# Reading a Helix Against a Receiver Domain: A Worked Substitution Series

The target is a response regulator receiver domain-containing protein from Pseudobacteriovorax antillogorgiicola. Receiver domains typically act as signalling switches controlled by phosphorylation of an aspartate.

Target sequence: MVMQVSYRGLLPLTMAVVRHEHKHDSCLEETNRSSINQTCDEEVFMKEVLVIDDDIDIMILICDILSTNNFVCQGLDSPQRALELGFDALSKFDLIFTDVKMPEVDGFEFIHHLRQMGVDAPVIAVTGLHDRGDSLLDRDDGRLRQKPNMIISKPFRFEDVLEAQHYL

The site combines helix residues, including Asp57, Ile58, Leu61, Asp64, Ile65, Phe158 and Glu159, with loop residues near the N-terminus, such as Met1, Val2 and Met3, and with Asp55. It therefore offers both oily surface and negative charge.

The binder is a 64-residue minibinder, and its first helix makes the contacts described here.

Starting binder: SREEALERILLRYLLRRRRKETGSDNPLETAAQVMRENGFVPNPNAPLSPEEAEFARRVVAEAQ

Predicted structure:
């Protein structure tokens, strides 16, 4: 079902609001027998996400979108700073978003380093329109790269970001 | 409402980007311009209504 356009006209700008299917928030639903106070464990059901993008406005946008859906976000503007967090910190994230084109270390190189550390979190790559990622993965420049679990192209819709939930 | 939250999210993003591009020192006027250009208001040639002006102020505060 197509959502109604706000009288403010926002939706015709390709930013679709997708709606009523958030019933998958039923992560609390199975507490049928083990119910400790139903109000108590929001942190147990909040998913942690790391967002890496050297464009801080895109990083904040992705974090804001995810926050509408029970994610707690940490944003970093550098894959090197993300790697410096170390295995223990990185292993706590349920999802990782990374831009592809970044100074010094690209997003696919970042994925390679994550996997070498033993970090298994699903990685969602965010690419520019002309950077589907295929040519960068094949580049013969001596850099080691690995494929993401999912690719989102810029410009993206809110629902493109929220589709990452399928990898949880 | 979720739709209003998503509208504010989009407007905050557009505002941050526009301020960087223009170097504007008037964030409220910049927000009004962004709202008019992106269909956040029904008549982009009219002054903002009191409600639209309050929405712009809220977005400016949230964008800082």
């Amino acid at each position: 079902m197509v959502m109604q356009v706000s009288y403010r006209g926002l939706l015709p700008l390709t930013m679709a609001v997708v709606r009523h299917e958030h019933k998958h928030d039923s992560c609390l639903e199975e507490t049928n027998r083990s119910s400790i106070n139903q109000t108590c464990d929001e942190e147990v059901f909040m998913k942690e996400v790391l967002v890496i993008d050297d464009d801080i406005d895109i990083m904040i946008l992705i974090c804001d979108i995810l926050s509408t859906n029970n994610f707690v976000c940490q944003g970093l503007d550098s894959p090197q700073r993300a790697l410096e967090l170390g295995f223990d910190a990185l292993s706590k994230f349920d999802l990782i978003f990374t831009d592809v084109k970044m100074p010094e270390v690209d997003g696919f190189e970042f994925i390679h380093h994550l996997r070498q550390m033993g970090v298994d979190a699903p990685v969602i790559a965010v690419t520019g329109l002309h950077d589907r990622g295929d040519s960068l993965l094949d580049r013969d420049d001596g850099r080691l790269r690995q494929k993401p679990n999912m690719i989102i192209s810029k410009p993206f819709r809110f629902e493109d970001v929220l589709e990452a939930q399928h990898y949880l | 409402s979720r739709e209003e939250a998503l509208e504010r999210i989009l407007l905050r993003y557009l505002l941050r980007r526009r301020r960087k591009e223009t170097g504007s020192d008037n964030p409220l006027e910049t927000a009004a311009q962004v709202m008019r250009e992106n269909g956040f208001v029904p008549n982009p040639n009219a002054p903002l209504s009191p409600e639209e002006a309050e929405f712009a102020r809220r977005v400016v505060a949230e964008a800082q």

Structures and rankings alike come from computation; no experiment stands behind either.

In the starting design, binder Arg12 pairs with target Asp64, Arg17 with Asp55 and Asp57, and Lys20 with Asp57. Between these charges, binder Leu6, Ile9, Leu10 and Tyr13 meet the oilier parts of the site. Each candidate below changes the incumbent, the best design so far.

## 1. Arg2Gln

What happens when binder Arg2, near the start of helix 1, becomes Gln? In the incumbent it hydrogen-bonds to target His22 and Asn69 and rests against His22. The substitution keeps a polar side chain but removes its positive charge.

Prediction: the candidate binds about as well as the incumbent, which stays. Gln2 now hydrogen-bonds to target Thr68, and the pose shifts. One polar contact replacing others may explain the near-tie.

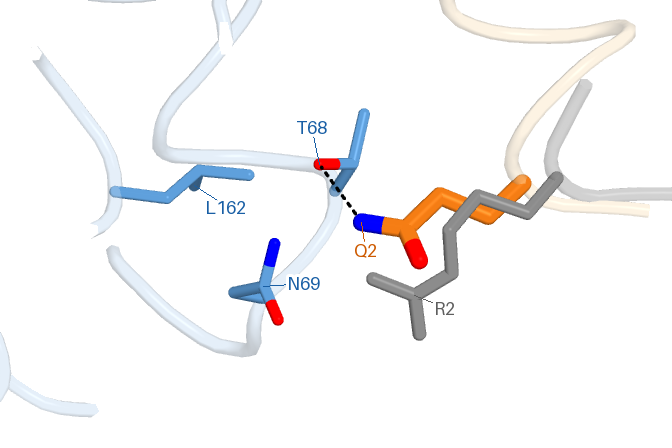
Arg2Gln in close-up, with the old side chain gray, the new one orange, and target residues Thr68, Asn69 and Leu162 blue. Dashes in these pictures mark polar contacts in a single prediction; the text goes by what most predictions agree on, which may be fewer bonds.

## 2. Tyr13Phe/Ser24Asp

Does Tyr13 need its hydroxyl, and does a charge at loop position 24 matter? Binder Tyr13 lies against target Asp57, Ile58 and Leu61; Ser24 has no steady target contact.

Prediction: no real change in binding, so the incumbent remains. Phe13 covers the same three target residues, and Asp24 still touches nothing steadily. Both side chains at position 13 are aromatic, which probably accounts for the preserved contacts.

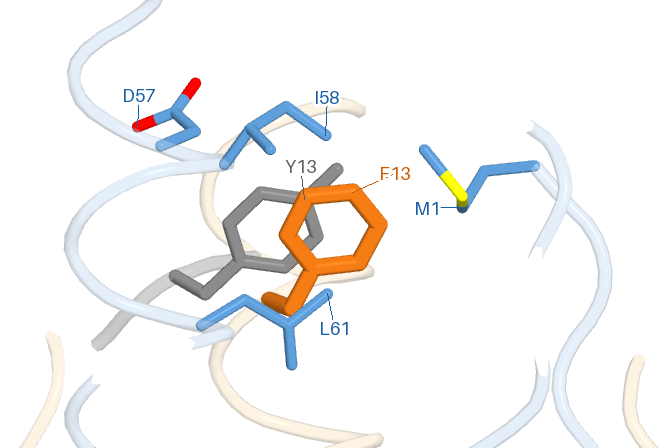
Tyr13Phe in close-up, with target residues Met1, Asp57, Ile58 and Leu61.

## 3. Glu3Ala/Leu6Ile

Can one oily side chain stand in for another at position 6? Binder Leu6 sits against target Val17 and Phe158. Glu3, changed alongside it, has no steady contact with the target.

Prediction: the candidate ranks level with the incumbent, which is kept. Ile6 still meets Phe158 but no longer Val17, while Ala3 makes no steady contact. The similar oily character of Leu and Ile is a likely reason for the small effect.

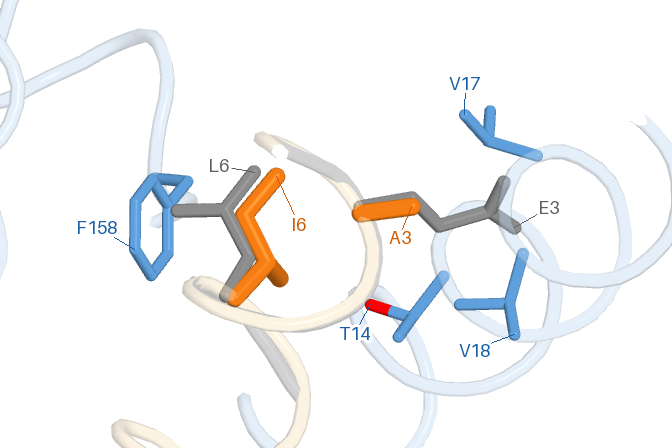
Leu6Ile and Glu3Ala in close-up, with target residues Thr14, Val17, Val18 and Phe158.

## 4. Leu6Arg

What if position 6 takes a long, positively charged side chain instead? The incumbent still has Leu6 against target Val17 and Phe158, and target Glu159 is part of the same site.

Prediction: the substitution improves binding, and Arg6 is carried forward in a new incumbent. Arg6 keeps the contact with Phe158 and adds a salt bridge to Glu159, although binder Arg2 loses its hydrogen bond to Asn69. Opposite charges meeting at position 6 plausibly outweigh that loss.

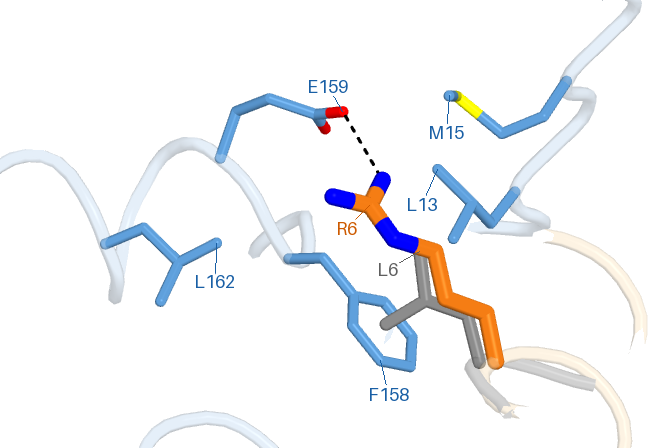
Leu6Arg in close-up, with target residues Leu13, Met15, Phe158, Glu159 and Leu162.

## 5. Glu7Ala/Tyr13Phe

How does Phe13 fare beside Arg6, with Glu7 trimmed to Ala as well? Binder Glu7 has no steady target contact. Tyr13 now touches target Tyr7 as well as Asp57, Ile58 and Leu61.

Prediction: this pair makes a better binder, so Ala7 and Phe13 both join the incumbent. Phe13 keeps Asp57, Ile58 and Leu61 but gives up Tyr7; Ala7 gains no steady contact. The contacts do not explain the gain, nor do they show which substitution supplies it.

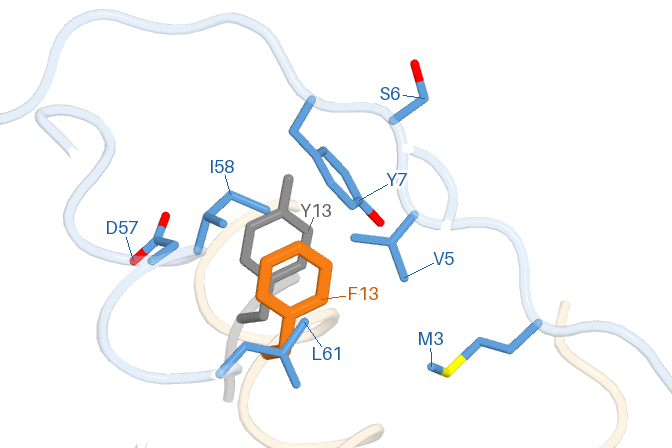
Tyr13Phe in close-up, with target residues Met3, Val5, Ser6, Tyr7, Asp57, Ile58 and Leu61.

## 6. Arg6Leu/Asn26Asp

Is Arg6 still useful in the updated design? This candidate restores Leu6 and also changes loop residue Asn26, which has no steady target contact. Arg6 lies against target Phe158 and forms a salt bridge with Glu159.

Prediction: the candidate is a poorer binder, and the incumbent stands. Leu6 retains Phe158 but cannot pair with Glu159; Asp26 remains without steady contact, and the pose differs. The missing charge pair is a reasonable suspect, though two residues change together.

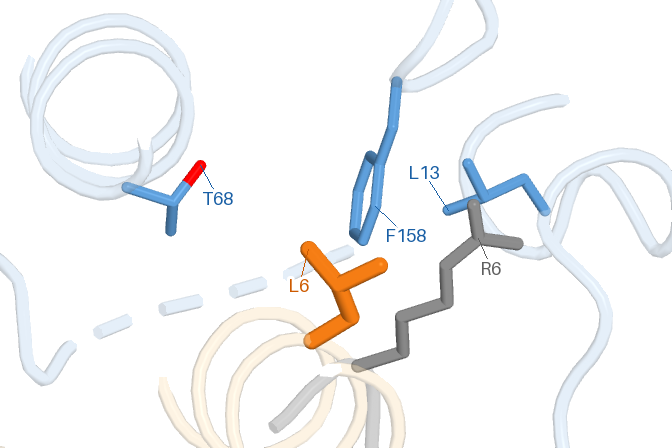
Arg6Leu in close-up, with target residues Leu13, Thr68 and Phe158.

## 7. Arg6Leu/Arg17Phe

Can oily side chains replace two arginines at once? Binder Arg6 contacts target Phe158 and Glu159, while Arg17 forms salt bridges with Asp55 and Asp57 and lies against Asp57.

Prediction: binding is greatly diminished, and the incumbent is unchanged. The model finds no reliable placement, so new contacts cannot be read. Losing positive charge opposite acidic residues probably hurts, but the pair does not divide the blame.

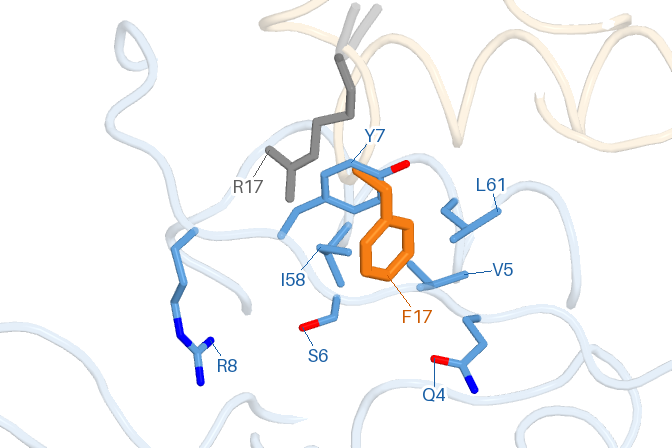
Arg17Phe in close-up, with target residues Gln4, Val5, Ser6, Tyr7, Arg8, Ile58 and Leu61.

## 8. Phe13Leu/Arg17Ala

What if Phe13 loses its ring and Arg17 shrinks to a small, neutral residue? Binder Phe13 covers target Asp57, Ile58 and Leu61; Arg17 holds its salt bridges to Asp55 and Asp57.

Prediction: a far poorer binder, leaving the incumbent in place. Leu13 meets Asp57, Ile60 and Leu61, while Ala17 only grazes Ile58 in a different pose. Ala cannot supply the lost charge, a likely contributor, but the effect of Leu13 is not isolated.

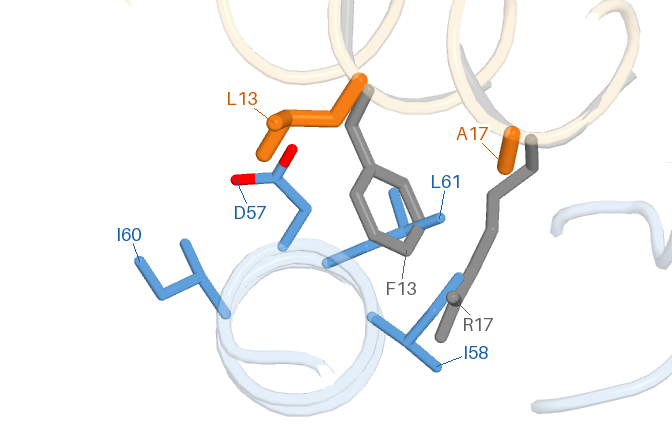
Phe13Leu and Arg17Ala in close-up, with target residues Asp57, Ile58, Ile60 and Leu61.

## 9. Ile9Val/Phe13Leu

Will slightly smaller oily residues serve at both positions? Binder Ile9 contacts target Asp64, Ile65 and Phe158, while Phe13 lies against Asp57, Ile58 and Leu61.

Prediction: the pair severely impairs binding, so neither substitution is kept. No dependable arrangement emerges from which to read contacts. Reduced oily bulk may contribute, but the separate effects of Val9 and Leu13 remain unknown.

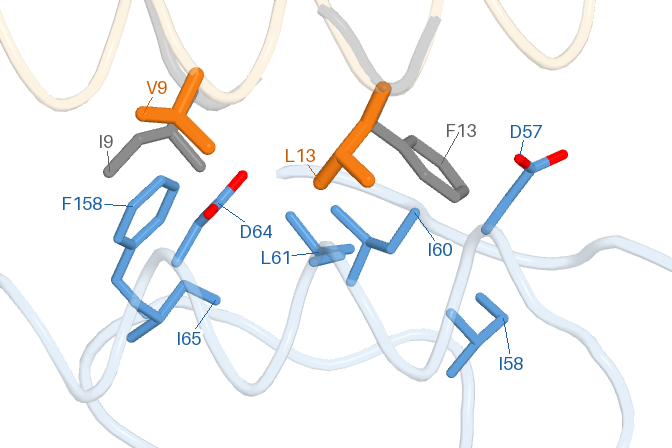
Phe13Leu and Ile9Val in close-up, with target residues Asp57, Ile58, Ile60, Leu61, Asp64, Ile65 and Phe158.

## 10. Arg17Tyr

Can a large aromatic residue that also carries a hydroxyl take over from Arg17? The incumbent's Arg17 pairs with target Asp55 and Asp57 and also lies against Asp57.

Prediction: the candidate is a much poorer binder, and Arg17 stays. The complex has no trustworthy pose, hence no contact list for Tyr17. Tyr is normally uncharged, so the loss of charge pairing with two acids is the simplest inference.

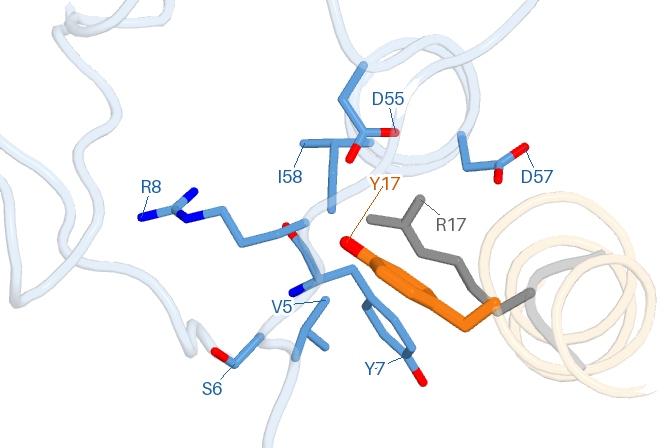
Arg17Tyr in close-up, with target residues Val5, Ser6, Tyr7, Arg8, Asp55, Asp57 and Ile58.

## 11. Phe13Arg

Would a positive charge work at position 13, where target Asp57 is close by? Binder Phe13 touches that acid, but also the oily residues Ile58 and Leu61.

Prediction: binding drops sharply, and the incumbent keeps Phe13. The modelled complex is too uncertain to assign contacts to Arg13. A charged side chain is probably a poor replacement for an aromatic one beside Ile58 and Leu61, even with an acid nearby.

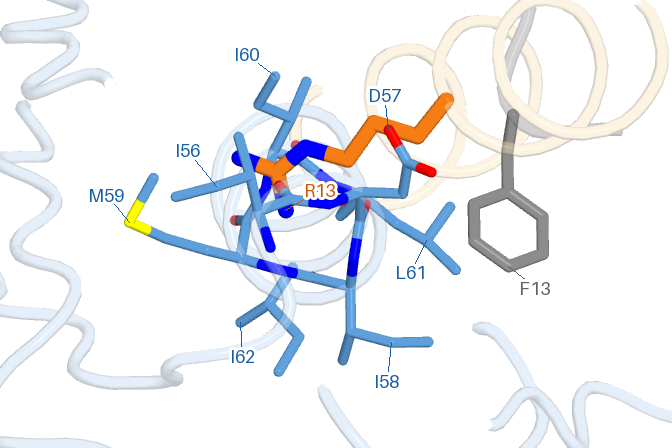
Phe13Arg in close-up, with target residues Ile56, Asp57, Ile58, Met59, Ile60, Leu61 and Ile62.

## 12. Leu10Phe

Is there a use for more bulk at position 10? Binder Leu10 makes only slight contact with target Met3 and Phe158, and Phe would replace it with a larger, aromatic side chain.

Prediction: the substitution makes a far poorer binder, so Leu10 remains in the incumbent. Without a settled pose, the contacts cannot explain the drop. The extra size of Phe may be hard to accommodate, but that is only a tentative reading.

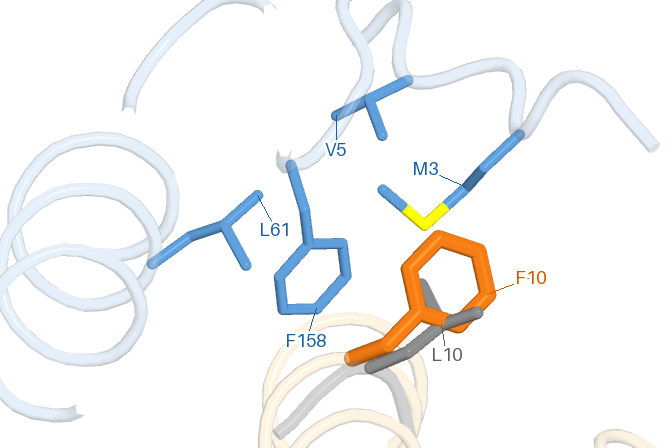
Leu10Phe in close-up, with target residues Met3, Val5, Leu61 and Phe158.

## 13. Arg17Asn

Can a smaller polar residue do the work of Arg17? The incumbent's side chain forms salt bridges with target Asp55 and Asp57, whereas Asn is polar but neutral.

Prediction: this candidate is expected to bind much less well, and the incumbent holds. Again the model gives no clear position for the new residue. Polarity without positive charge seems insufficient opposite these two acids.

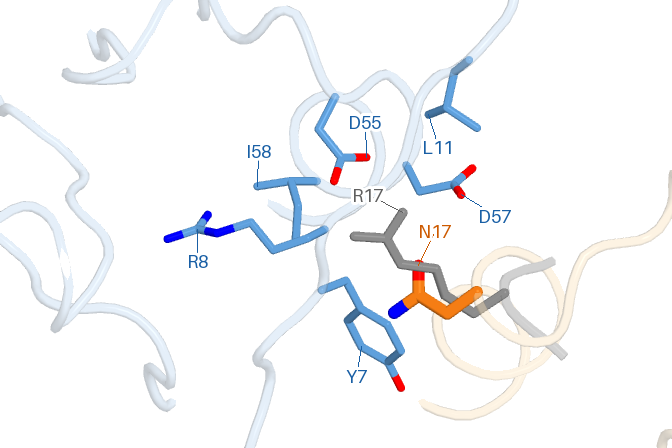
Arg17Asn in close-up, with target residues Tyr7, Arg8, Leu11, Asp55, Asp57 and Ile58.

## 14. Arg12Lys

Does it matter which positive residue occupies position 12? Binder Arg12 forms a salt bridge with target Asp64, and Lys preserves the charge on a different side chain.

Prediction: binding improves, and Lys12 enters the incumbent. Lys12 makes the same salt bridge to Asp64, although the overall pose is different. Retained charge fits the retained contact, but the contacts do not explain why Lys ranks higher.

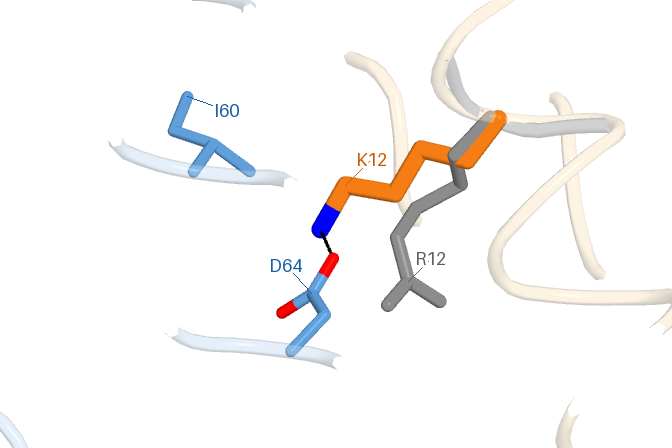
Arg12Lys in close-up, with target residues Ile60 and Asp64.

## 15. Glu3Lys/Phe13Tyr

What does a return to Tyr13 do now, with Glu3 changed to Lys? Binder Glu3 has no steady target contact. Phe13 lies against target Val2, Asp57, Ile58 and Leu61.

Prediction: a large loss of binding, so the incumbent retains Glu3 and Phe13. No reliable pose shows where Lys3 or Tyr13 would sit. Since Tyr13 was present in the starting design, its ring alone is no obvious culprit; the cause stays unresolved.

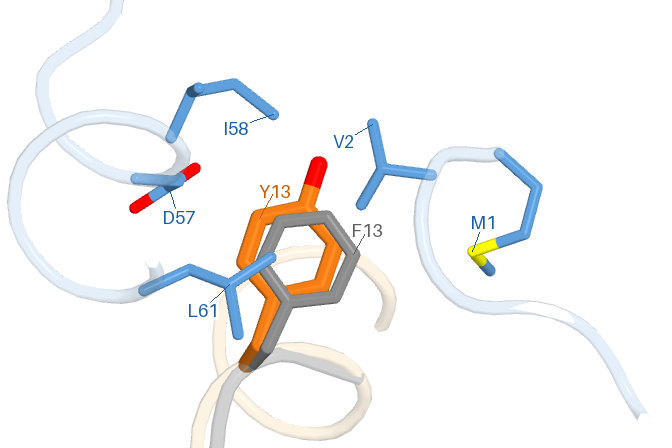
Phe13Tyr in close-up, with target residues Met1, Val2, Asp57, Ile58 and Leu61.

## 16. Glu4Ala

Does the charge on binder Glu4 matter? This helix 1 residue has no steady contact with the target, and Ala removes both its charge and most of its side chain.

Prediction: the candidate and the incumbent are nearly equal, so Glu4 is retained. Ala4 also has no steady target contact, though the pose shifts. A side chain that does not engage the target plausibly has little direct influence.

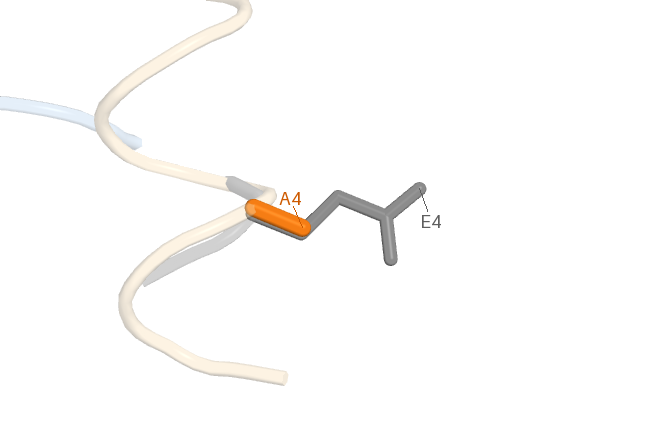
Glu4Ala in close-up, with no target residue close enough to be drawn.

## 17. Lys12Asn

Is a polar but neutral side chain enough at position 12? Binder Lys12 forms a salt bridge with target Asp64, a pairing Asn cannot reproduce.

Prediction: binding is strongly impaired, and Lys12 stays. The model offers no confident contacts for Asn12. Lost positive charge opposite Asp64 is the likely reason, since Arg and Lys both form that salt bridge.

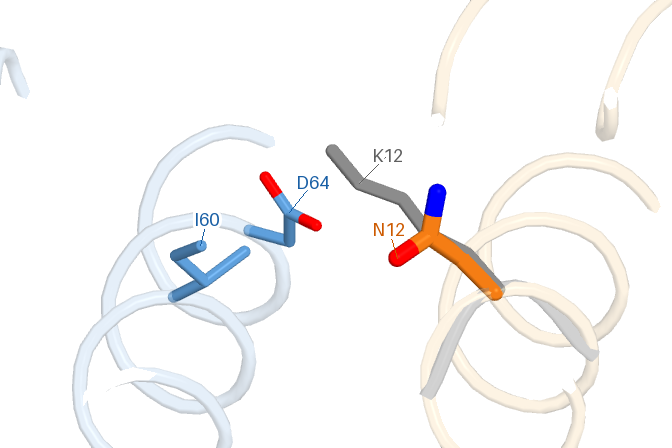
Lys12Asn in close-up, with target residues Ile60 and Asp64.

## The final design

The last incumbent is the overall best and is predicted to bind far better than the starting design. It carries Leu6Arg, Glu7Ala, Arg12Lys and Tyr13Phe.

Final binder: SREEARARILLKFLLRRRRKETGSDNPLETAAQVMRENGFVPNPNAPLSPEEAEFARRVVAEAQ

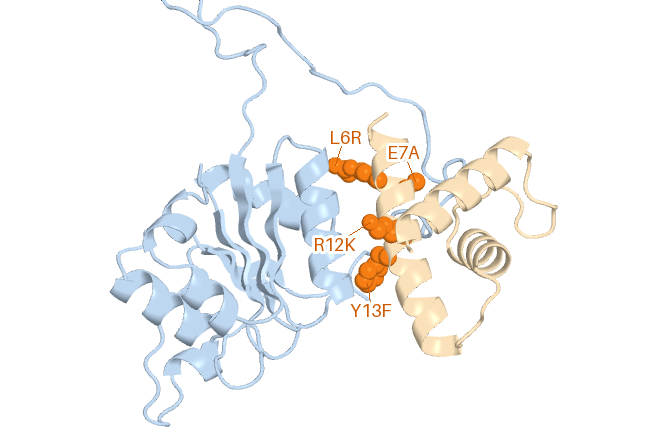
The whole final complex, with the target pale blue, the binder pale orange, and the side chains that differ from the start shown as orange spheres.

## What this target wants from a binder

The predictions favor a helix that alternates positive charge with oily surface. Position 17 wants Arg, which pairs with target Asp55 and Asp57: Tyr and Asn each fail there alone, and Phe and Ala fail in combinations. Position 12 needs a positive charge for Asp64, with Lys preferred over Arg and neutral Asn best avoided. At position 6, Arg improves on Leu by reaching Glu159 while still touching Phe158.

Position 13 suits an aromatic side chain against Asp57, Ile58 and Leu61. Arg is strongly disfavored; Leu does badly, but only alongside other changes. Phe is the present choice, though its advantage over Tyr is never isolated. Position 10 favors Leu over the bulkier Phe. Ile9 is worth keeping for its contacts with Asp64, Ile65 and Phe158, but Val there is tested only together with Leu13.

Arg16 and Lys20 also pair with Asp57 in the final model, yet neither is tested by substitution. Positions 2 and 4 appear more tolerant of the single changes tried. The benefit of Ala7 remains uncertain because it arrives with Phe13. Above all, the predictions advise against giving up positive charge opposite the target's acids.